Student: The target is an HTH marR-type domain-containing protein from Gemmata, or possibly one domain of it. Its site spans helices, a strand and loops, and the binder is a nanobody.

Target: MPDPFSTLTERRLAVLKVLAKRGPLTIQQIAAETGSSRHAVERVLNYEWFERLNSGRASLFGLTEDGKQKVSECEST

Starting nanobody: QVQLQESGGGLVQAGGSLRLSCAASGNIFEIYYMGWYRQAPGKERELVAGILDNGRTNYADSVKGRFTISRDNAKNTVYLQMNSLKPEDTAVYYCAVQAILDPSEDDTDTYWGQGTQVTVSS

In silico complex, binder last:
């Protein structure tokens, strides 16, 4: 299946927006939402905008304060 | 089997308040996230507020300062206090949880309520 994103940066921004809209998601859910492989999502999430949120055994990912700030910058014109 | 029972919706005048509740029941091992979403006619469903098992919360910008999410872990219940309501808050509000039902499972799934109508008149 062709990758819908031409750069890691484009995919990272897409994941940022999905998490801002949907709230916390697992890697599998993020992959489904963005049409990405699990491994591509893992690479995206290894960045300062994202963090693992859960205290239990499930891995939910969400936005750090830096990620939330980036969302706000993206929504500004 | 997980069942989500929403309550507290209704008709209210602008500036008014409503409190939504959602109780999760069934065979549930652990709930990691509870959230409220809303969908107005002709629009996509959007996140309103969410709360993690550690108490950390997040809100949509459009509701910050007006809405408050809370949870009662003993009852597996999430609440949404909605103050200073505006006509644009009119929507069907859905409760959702991310949970593991069987302790042999390592991944969560998302479970949805049937929704409750909130109508804010001017």

How should I read the steps?

Tutor: Every structure and every verdict on binding is computed, not measured. Each step mutates the best design so far, and numbering is sequential along each chain, following no antibody scheme.

Student: What does D to E at position 107, in CDR3, do?

Tutor: Predicted affinity increases, and the mutation is kept. D107 only grazes the target's T26 and Q28, whereas glutamate forms a salt bridge with its R38, probably thanks to the longer side chain. Binder Q98 also gains packing against target L60.

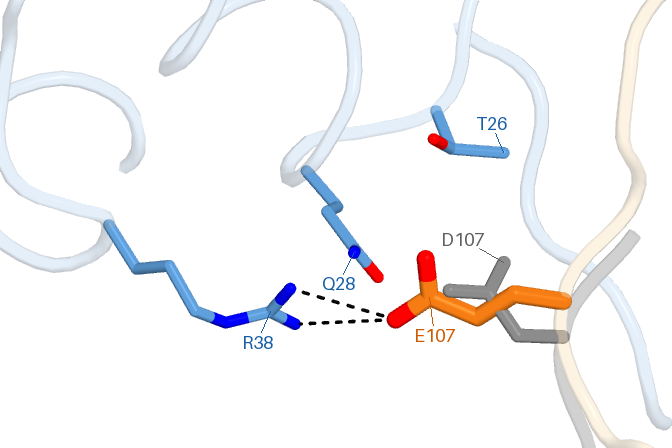
D to E at position 107, with the old side chain gray, the new one orange, and target T26, Q28 and R38 blue. Each close-up shows one of several predicted models, with close polar atoms joined by dashes; the discussion ignores those that don't recur across predictions.

Student: And N to V at position 58 with T to I at 110?

Tutor: The modelled interface improves, so both carry forward. In CDR2, position 58 trades a hydrogen bond to target K68 for nonpolar packing against target P24. In CDR3, position 110 loses its hydrogen bond to target Q29. Elsewhere, new contacts include a hydrogen bond from binder N54 to the backbone of target L53. Neither mutation can be credited alone.

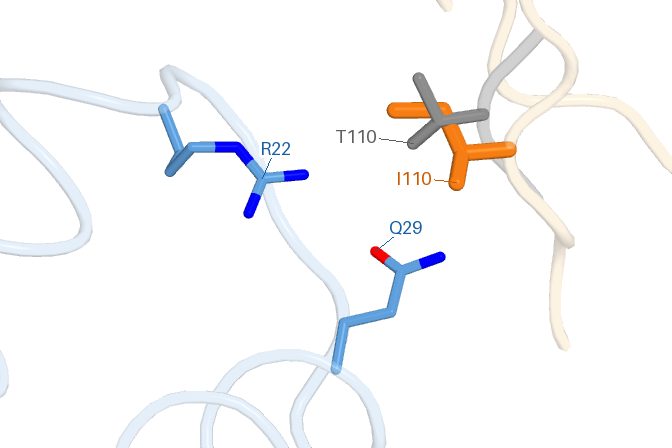
T to I at position 110, beside target R22 and Q29.

Student: What about Y to G at both 32 and 33, in CDR1?

Tutor: The predicted effect is strongly negative. Y32 rested against target A58, and Y33 against target P24 and L60. With glycines, the nanobody cannot be placed reliably. Lost aromatic packing or a floppier loop could be responsible.

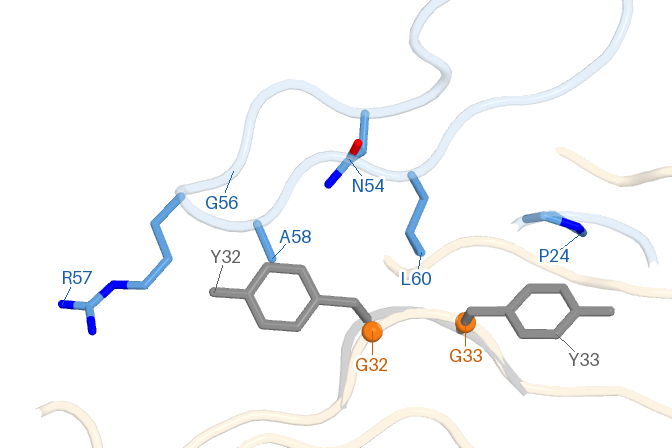
Y to G at positions 32 and 33, overlaid on the earlier pose near target P24, A58 and L60.

Student: Suppose we combine Y to M at 32, D to N at 53, R to V at 56 and E to F at 107?

Tutor: Predicted affinity decreases. Binder N53 gains a hydrogen bond to target N54, but the nonpolar replacements at 56 and 107 remove the salt bridges to target E51 and R38, and M32 makes only light contact. The losses plausibly outweigh the gain.

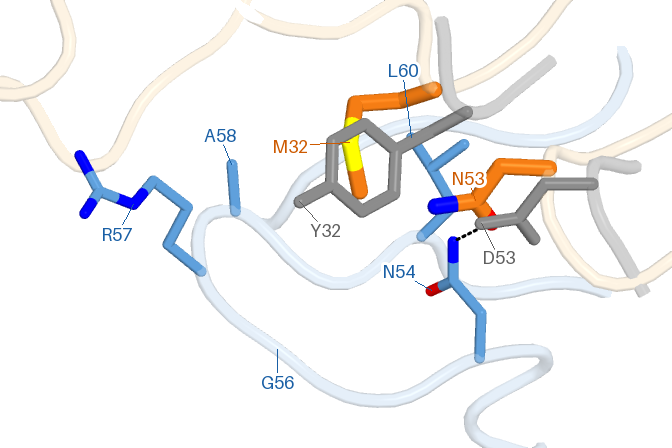
Y to M at position 32 and D to N at 53, with target N54, R57, A58 and L60.

Student: How does I to D at position 110 fare?

Tutor: The modelled interface deteriorates. Isoleucine merely brushed target R22 and Q29, while aspartate makes a salt bridge with the former and a hydrogen bond with the latter. However, binder L47 and Q98 lose their packing against target G23 and L60. The new polar contacts may not repay that loss and the cost of stripping water from a charge.

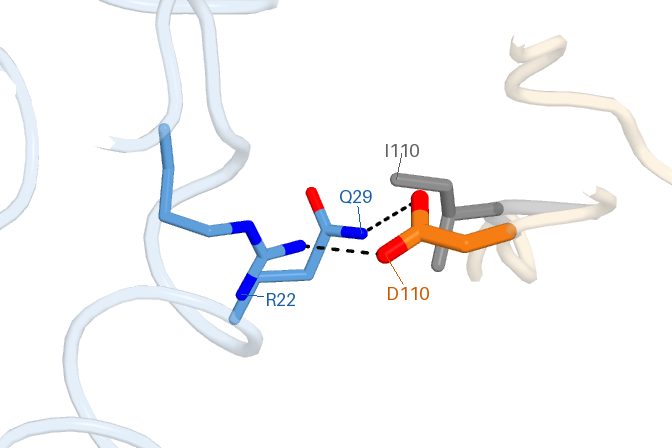
I to D at position 110, next to target R22 and Q29.

Student: What of Y to L at 32, E to D at 105, D to E at 106 and T to P at 108?

Tutor: The predicted effect is positive, making this the best design so far. P108 settles against target T26 and A58, which threonine only skimmed, and proline may also stiffen CDR3. Positions 105 and 106 keep their contacts, L32 touches target A58 more lightly than tyrosine did, and binder E107 loses its salt bridge. Proline is a tempting explanation, but this step does not isolate it.

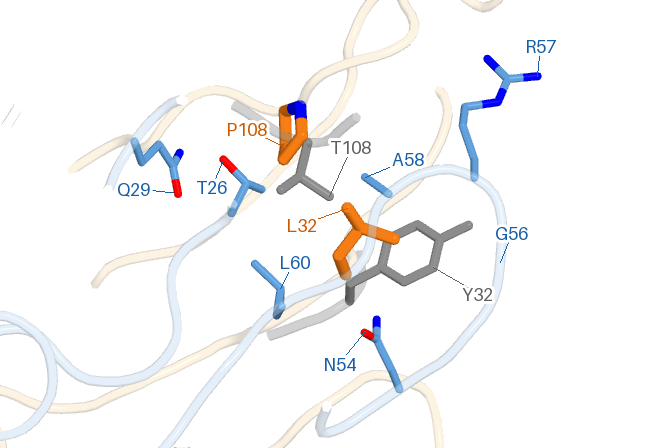
Y to L at position 32 and T to P at 108, with target T26, Q29, A58 and L60.

Student: Then F to Q at 29, L to M at 32, R to M at 56 and P to N at 108?

Tutor: Predicted affinity decreases sharply. M56 still lies against target L53 but has no charge to pair with target E51. Polar replacements also loosen the packing of binder position 29 on target R57, and of 108 on target T26 and A58. M32 packs against that alanine, apparently without compensating.

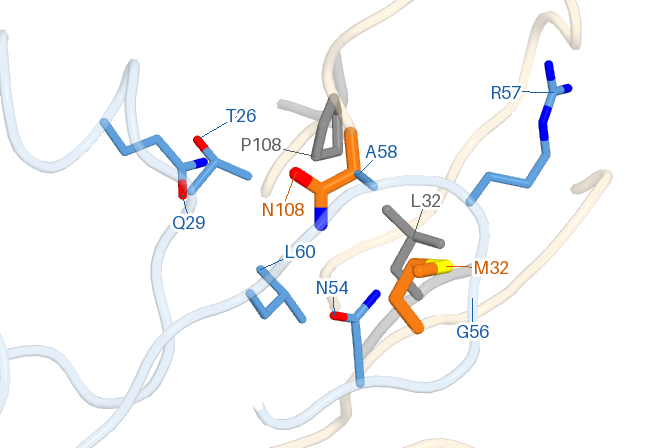
P to N at position 108 and L to M at 32, near target T26, Q29, A58 and L60.

Student: What happens with L to P at 52 and R to V at 56?

Tutor: The modelled interface deteriorates badly. L52 lay across the target's L53, N54 and L60, of which proline retains only L53. Valine gives up arginine's salt bridge and packing, and binder V58 comes away from target P24. Proline might also distort CDR2.

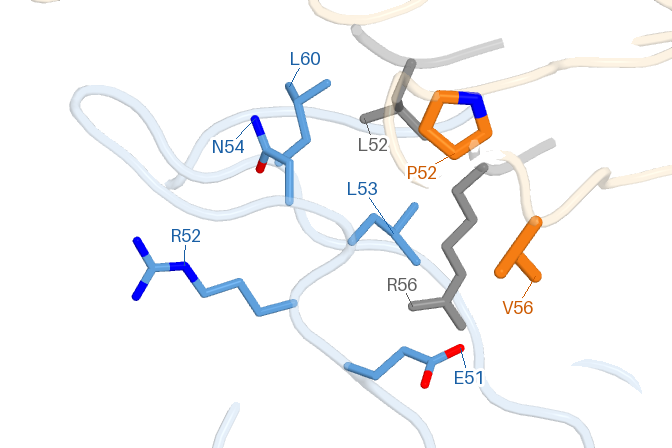
L to P at position 52 and R to V at 56, facing target E51, L53, N54 and L60.

Student: And V to N at 58, E to D at both 106 and 107, and D to Y at 109?

Tutor: This step has a large negative predicted effect. The mutated CDR3 positions make only glancing contacts before and after. Position 58, however, stops packing against target P24, and framework L47 loses its backbone hydrogen bond to target K21 and its packing on target G23. That suggests a loosened hold on this stretch, though the cause is not isolated.

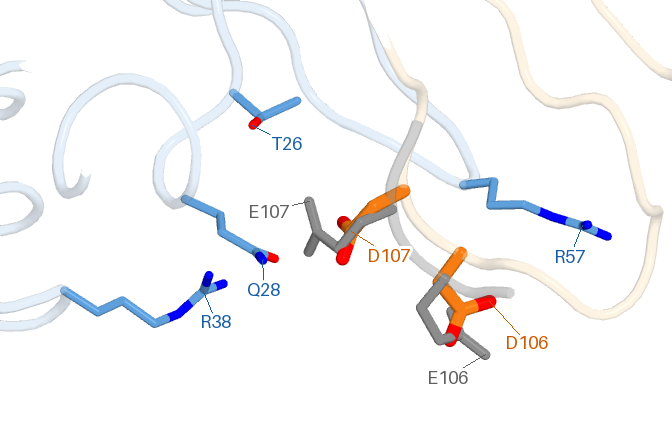
E to D at positions 106 and 107, with target T26, Q28, R38 and R57.

Student: What does N to D at binder position 54 do by itself?

Tutor: Predicted affinity decreases steeply. The hydrogen bond to the backbone of target L53 disappears, and binder L52 and V58 lose packing too. Asparagine's amide can donate a hydrogen bond, whereas the similarly shaped aspartate side chain normally only accepts, so a donor may be what seats CDR2 here.

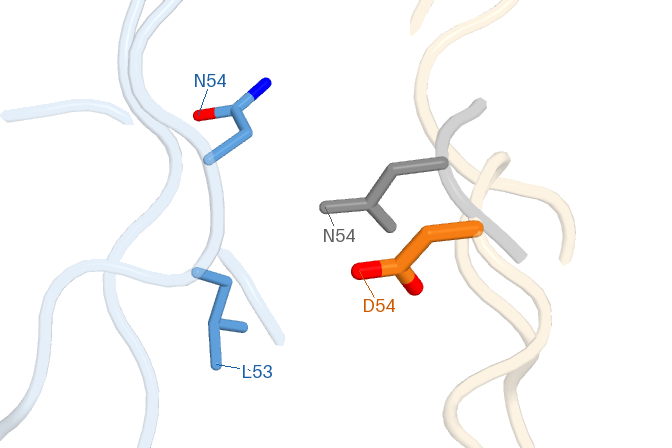
N to D at binder position 54, beside the target's L53 and N54.

Student: How about D to S at 102 with D to N at 109?

Tutor: The predicted effect is neutral, and neither is kept. Position 102 has no stable contact either way, and 109 just brushes target Q29, so these charges seem to contribute little.

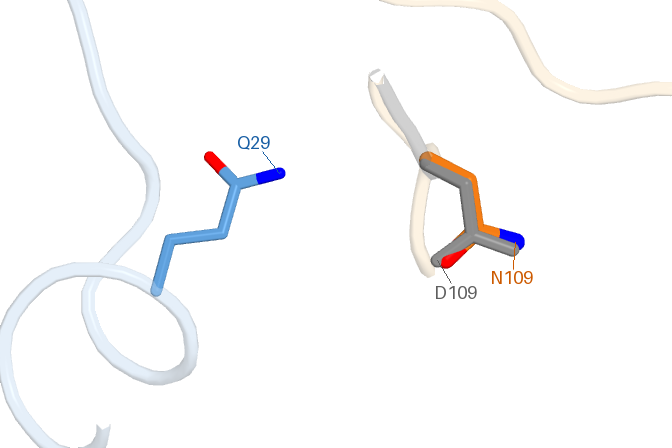
D to N at position 109, near target Q29.

Student: And I to N at position 110?

Tutor: Here the predicted effect is negative. In the best design so far, I110 packs against target Q29. Asparagine hardly reaches it, and binder Q98 loses its packing on target L60. Aspartate also fared worse, which suggests that isoleucine's nonpolar bulk is useful.

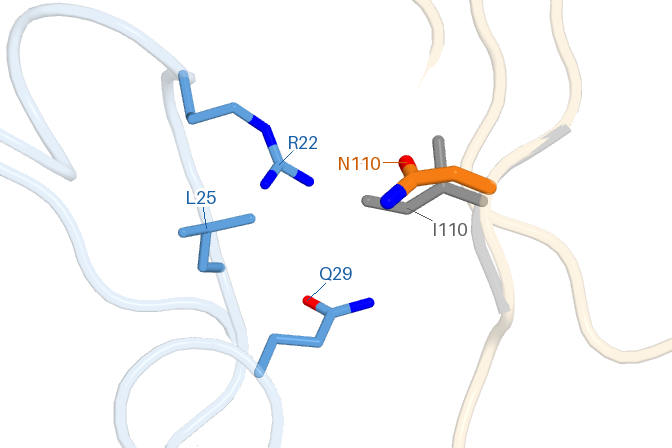
I to N at position 110, with target R22, L25 and Q29.

Student: What comes of P to I at position 103?

Tutor: Predicted affinity is essentially unchanged, and proline stays. Either residue hydrogen bonds to target R57 through its own backbone, which probably explains why the swap matters so little.

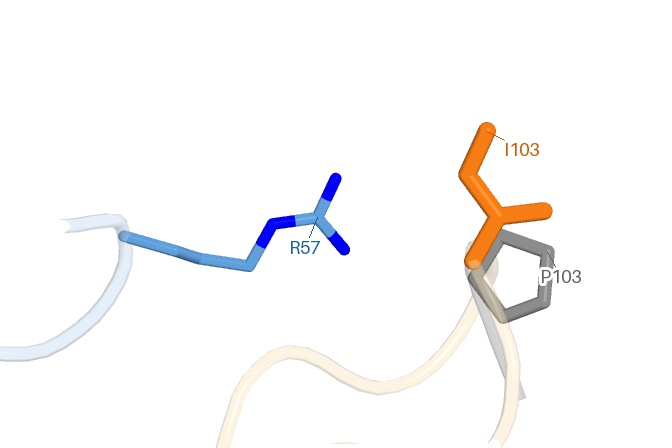
P to I at position 103, beside target R57.

Student: What if we make R to T at 56, D to F at 105, E to P at 106 and P to G at 108?

Tutor: The modelled interface deteriorates greatly. The salt bridge to target E51 goes, binder positions 103 and 105 lose their backbone hydrogen bonds to target R57, and glycine leaves target T26 and A58 without proline's packing. Moving a proline and adding a glycine may reshape CDR3, compounding the loss in CDR2.

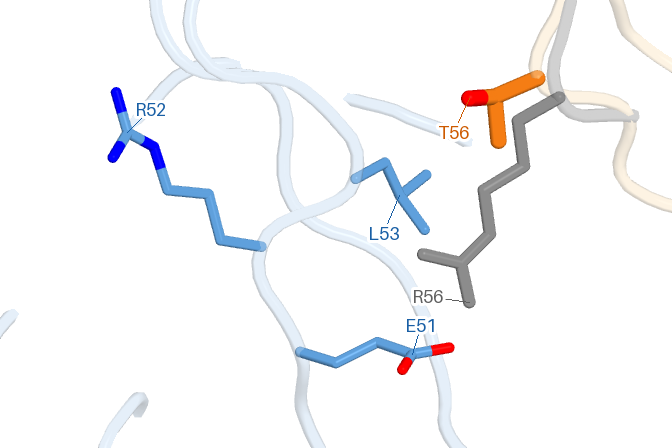
R to T at position 56, facing target E51, R52 and L53.

Student: And Y to K at 33 with R to G at 56?

Tutor: There is a large decrease in predicted affinity. The mutations remove the ring lying on target P24 and the arginine engaging target E51 and L53. No dependable arrangement of the complex emerges, so the new contacts are unknown.

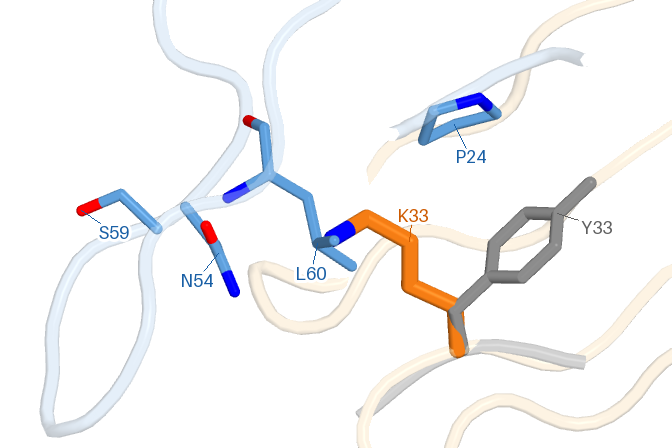
Y to K at position 33, overlaid on the earlier pose near target P24, N54, S59 and L60.

Student: What about E to L at position 107?

Tutor: The modelled interface holds about level, so glutamate stays. Leucine packs against target Q28, while E107 by now only grazes target T26, Q28 and R38. With its salt bridge already gone, there is presumably little to lose.

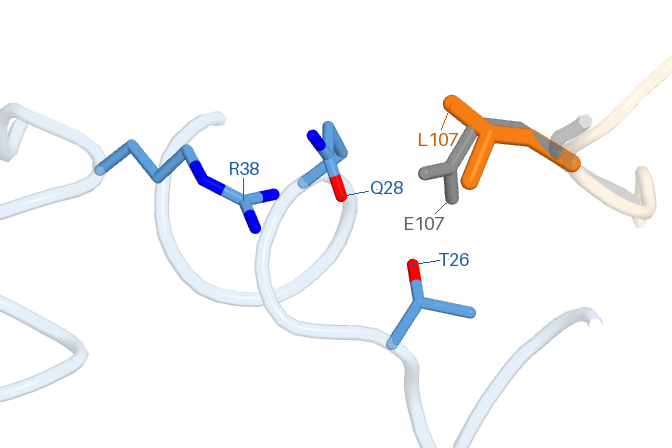
E to L at position 107, with target T26, Q28 and R38.

Student: Which design comes out best overall?

Tutor: The one carrying L32, V58, D105, E106, E107, P108 and I110. Its interface is confidently modelled, and predicted affinity increases greatly over the start.

Final nanobody: QVQLQESGGGLVQAGGSLRLSCAASGNIFEILYMGWYRQAPGKERELVAGILDNGRTVYADSVKGRFTISRDNAKNTVYLQMNSLKPEDTAVYYCAVQAILDPSDEEPDIYWGQGTQVTVSS

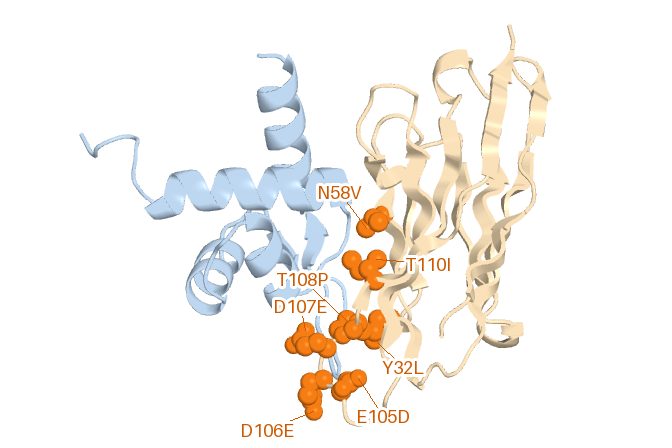
The whole final complex, with the target pale blue, the binder pale orange and side chains that differ from the start as orange spheres.

Student: So what does this target want from a binder?

Tutor: In CDR2, the predictions favor a hydrogen bond donor at 54 for the backbone of target L53, arginine at 56 for target E51, and nonpolar side chains at 52 and 58 against target L53, L60 and P24. In CDR1 they favor aromatic rings at 29 and 33, against target R57 and P24. In CDR3 they favor proline at 108 on target T26 and A58, isoleucine at 110 on target Q29, and a backbone that meets target R57. Binder Y37, E44, L47, Q98 and I100 also make contacts but go untested.

Single mutations argue against aspartate at 54 and aspartate or asparagine at 110. The other side-chain preferences rest on combined mutations, though every step that replaces R56 lowers predicted affinity. Positions 102, 103, 107 and 109 tolerate some change. Avoid adding a salt bridge at the expense of surrounding packing.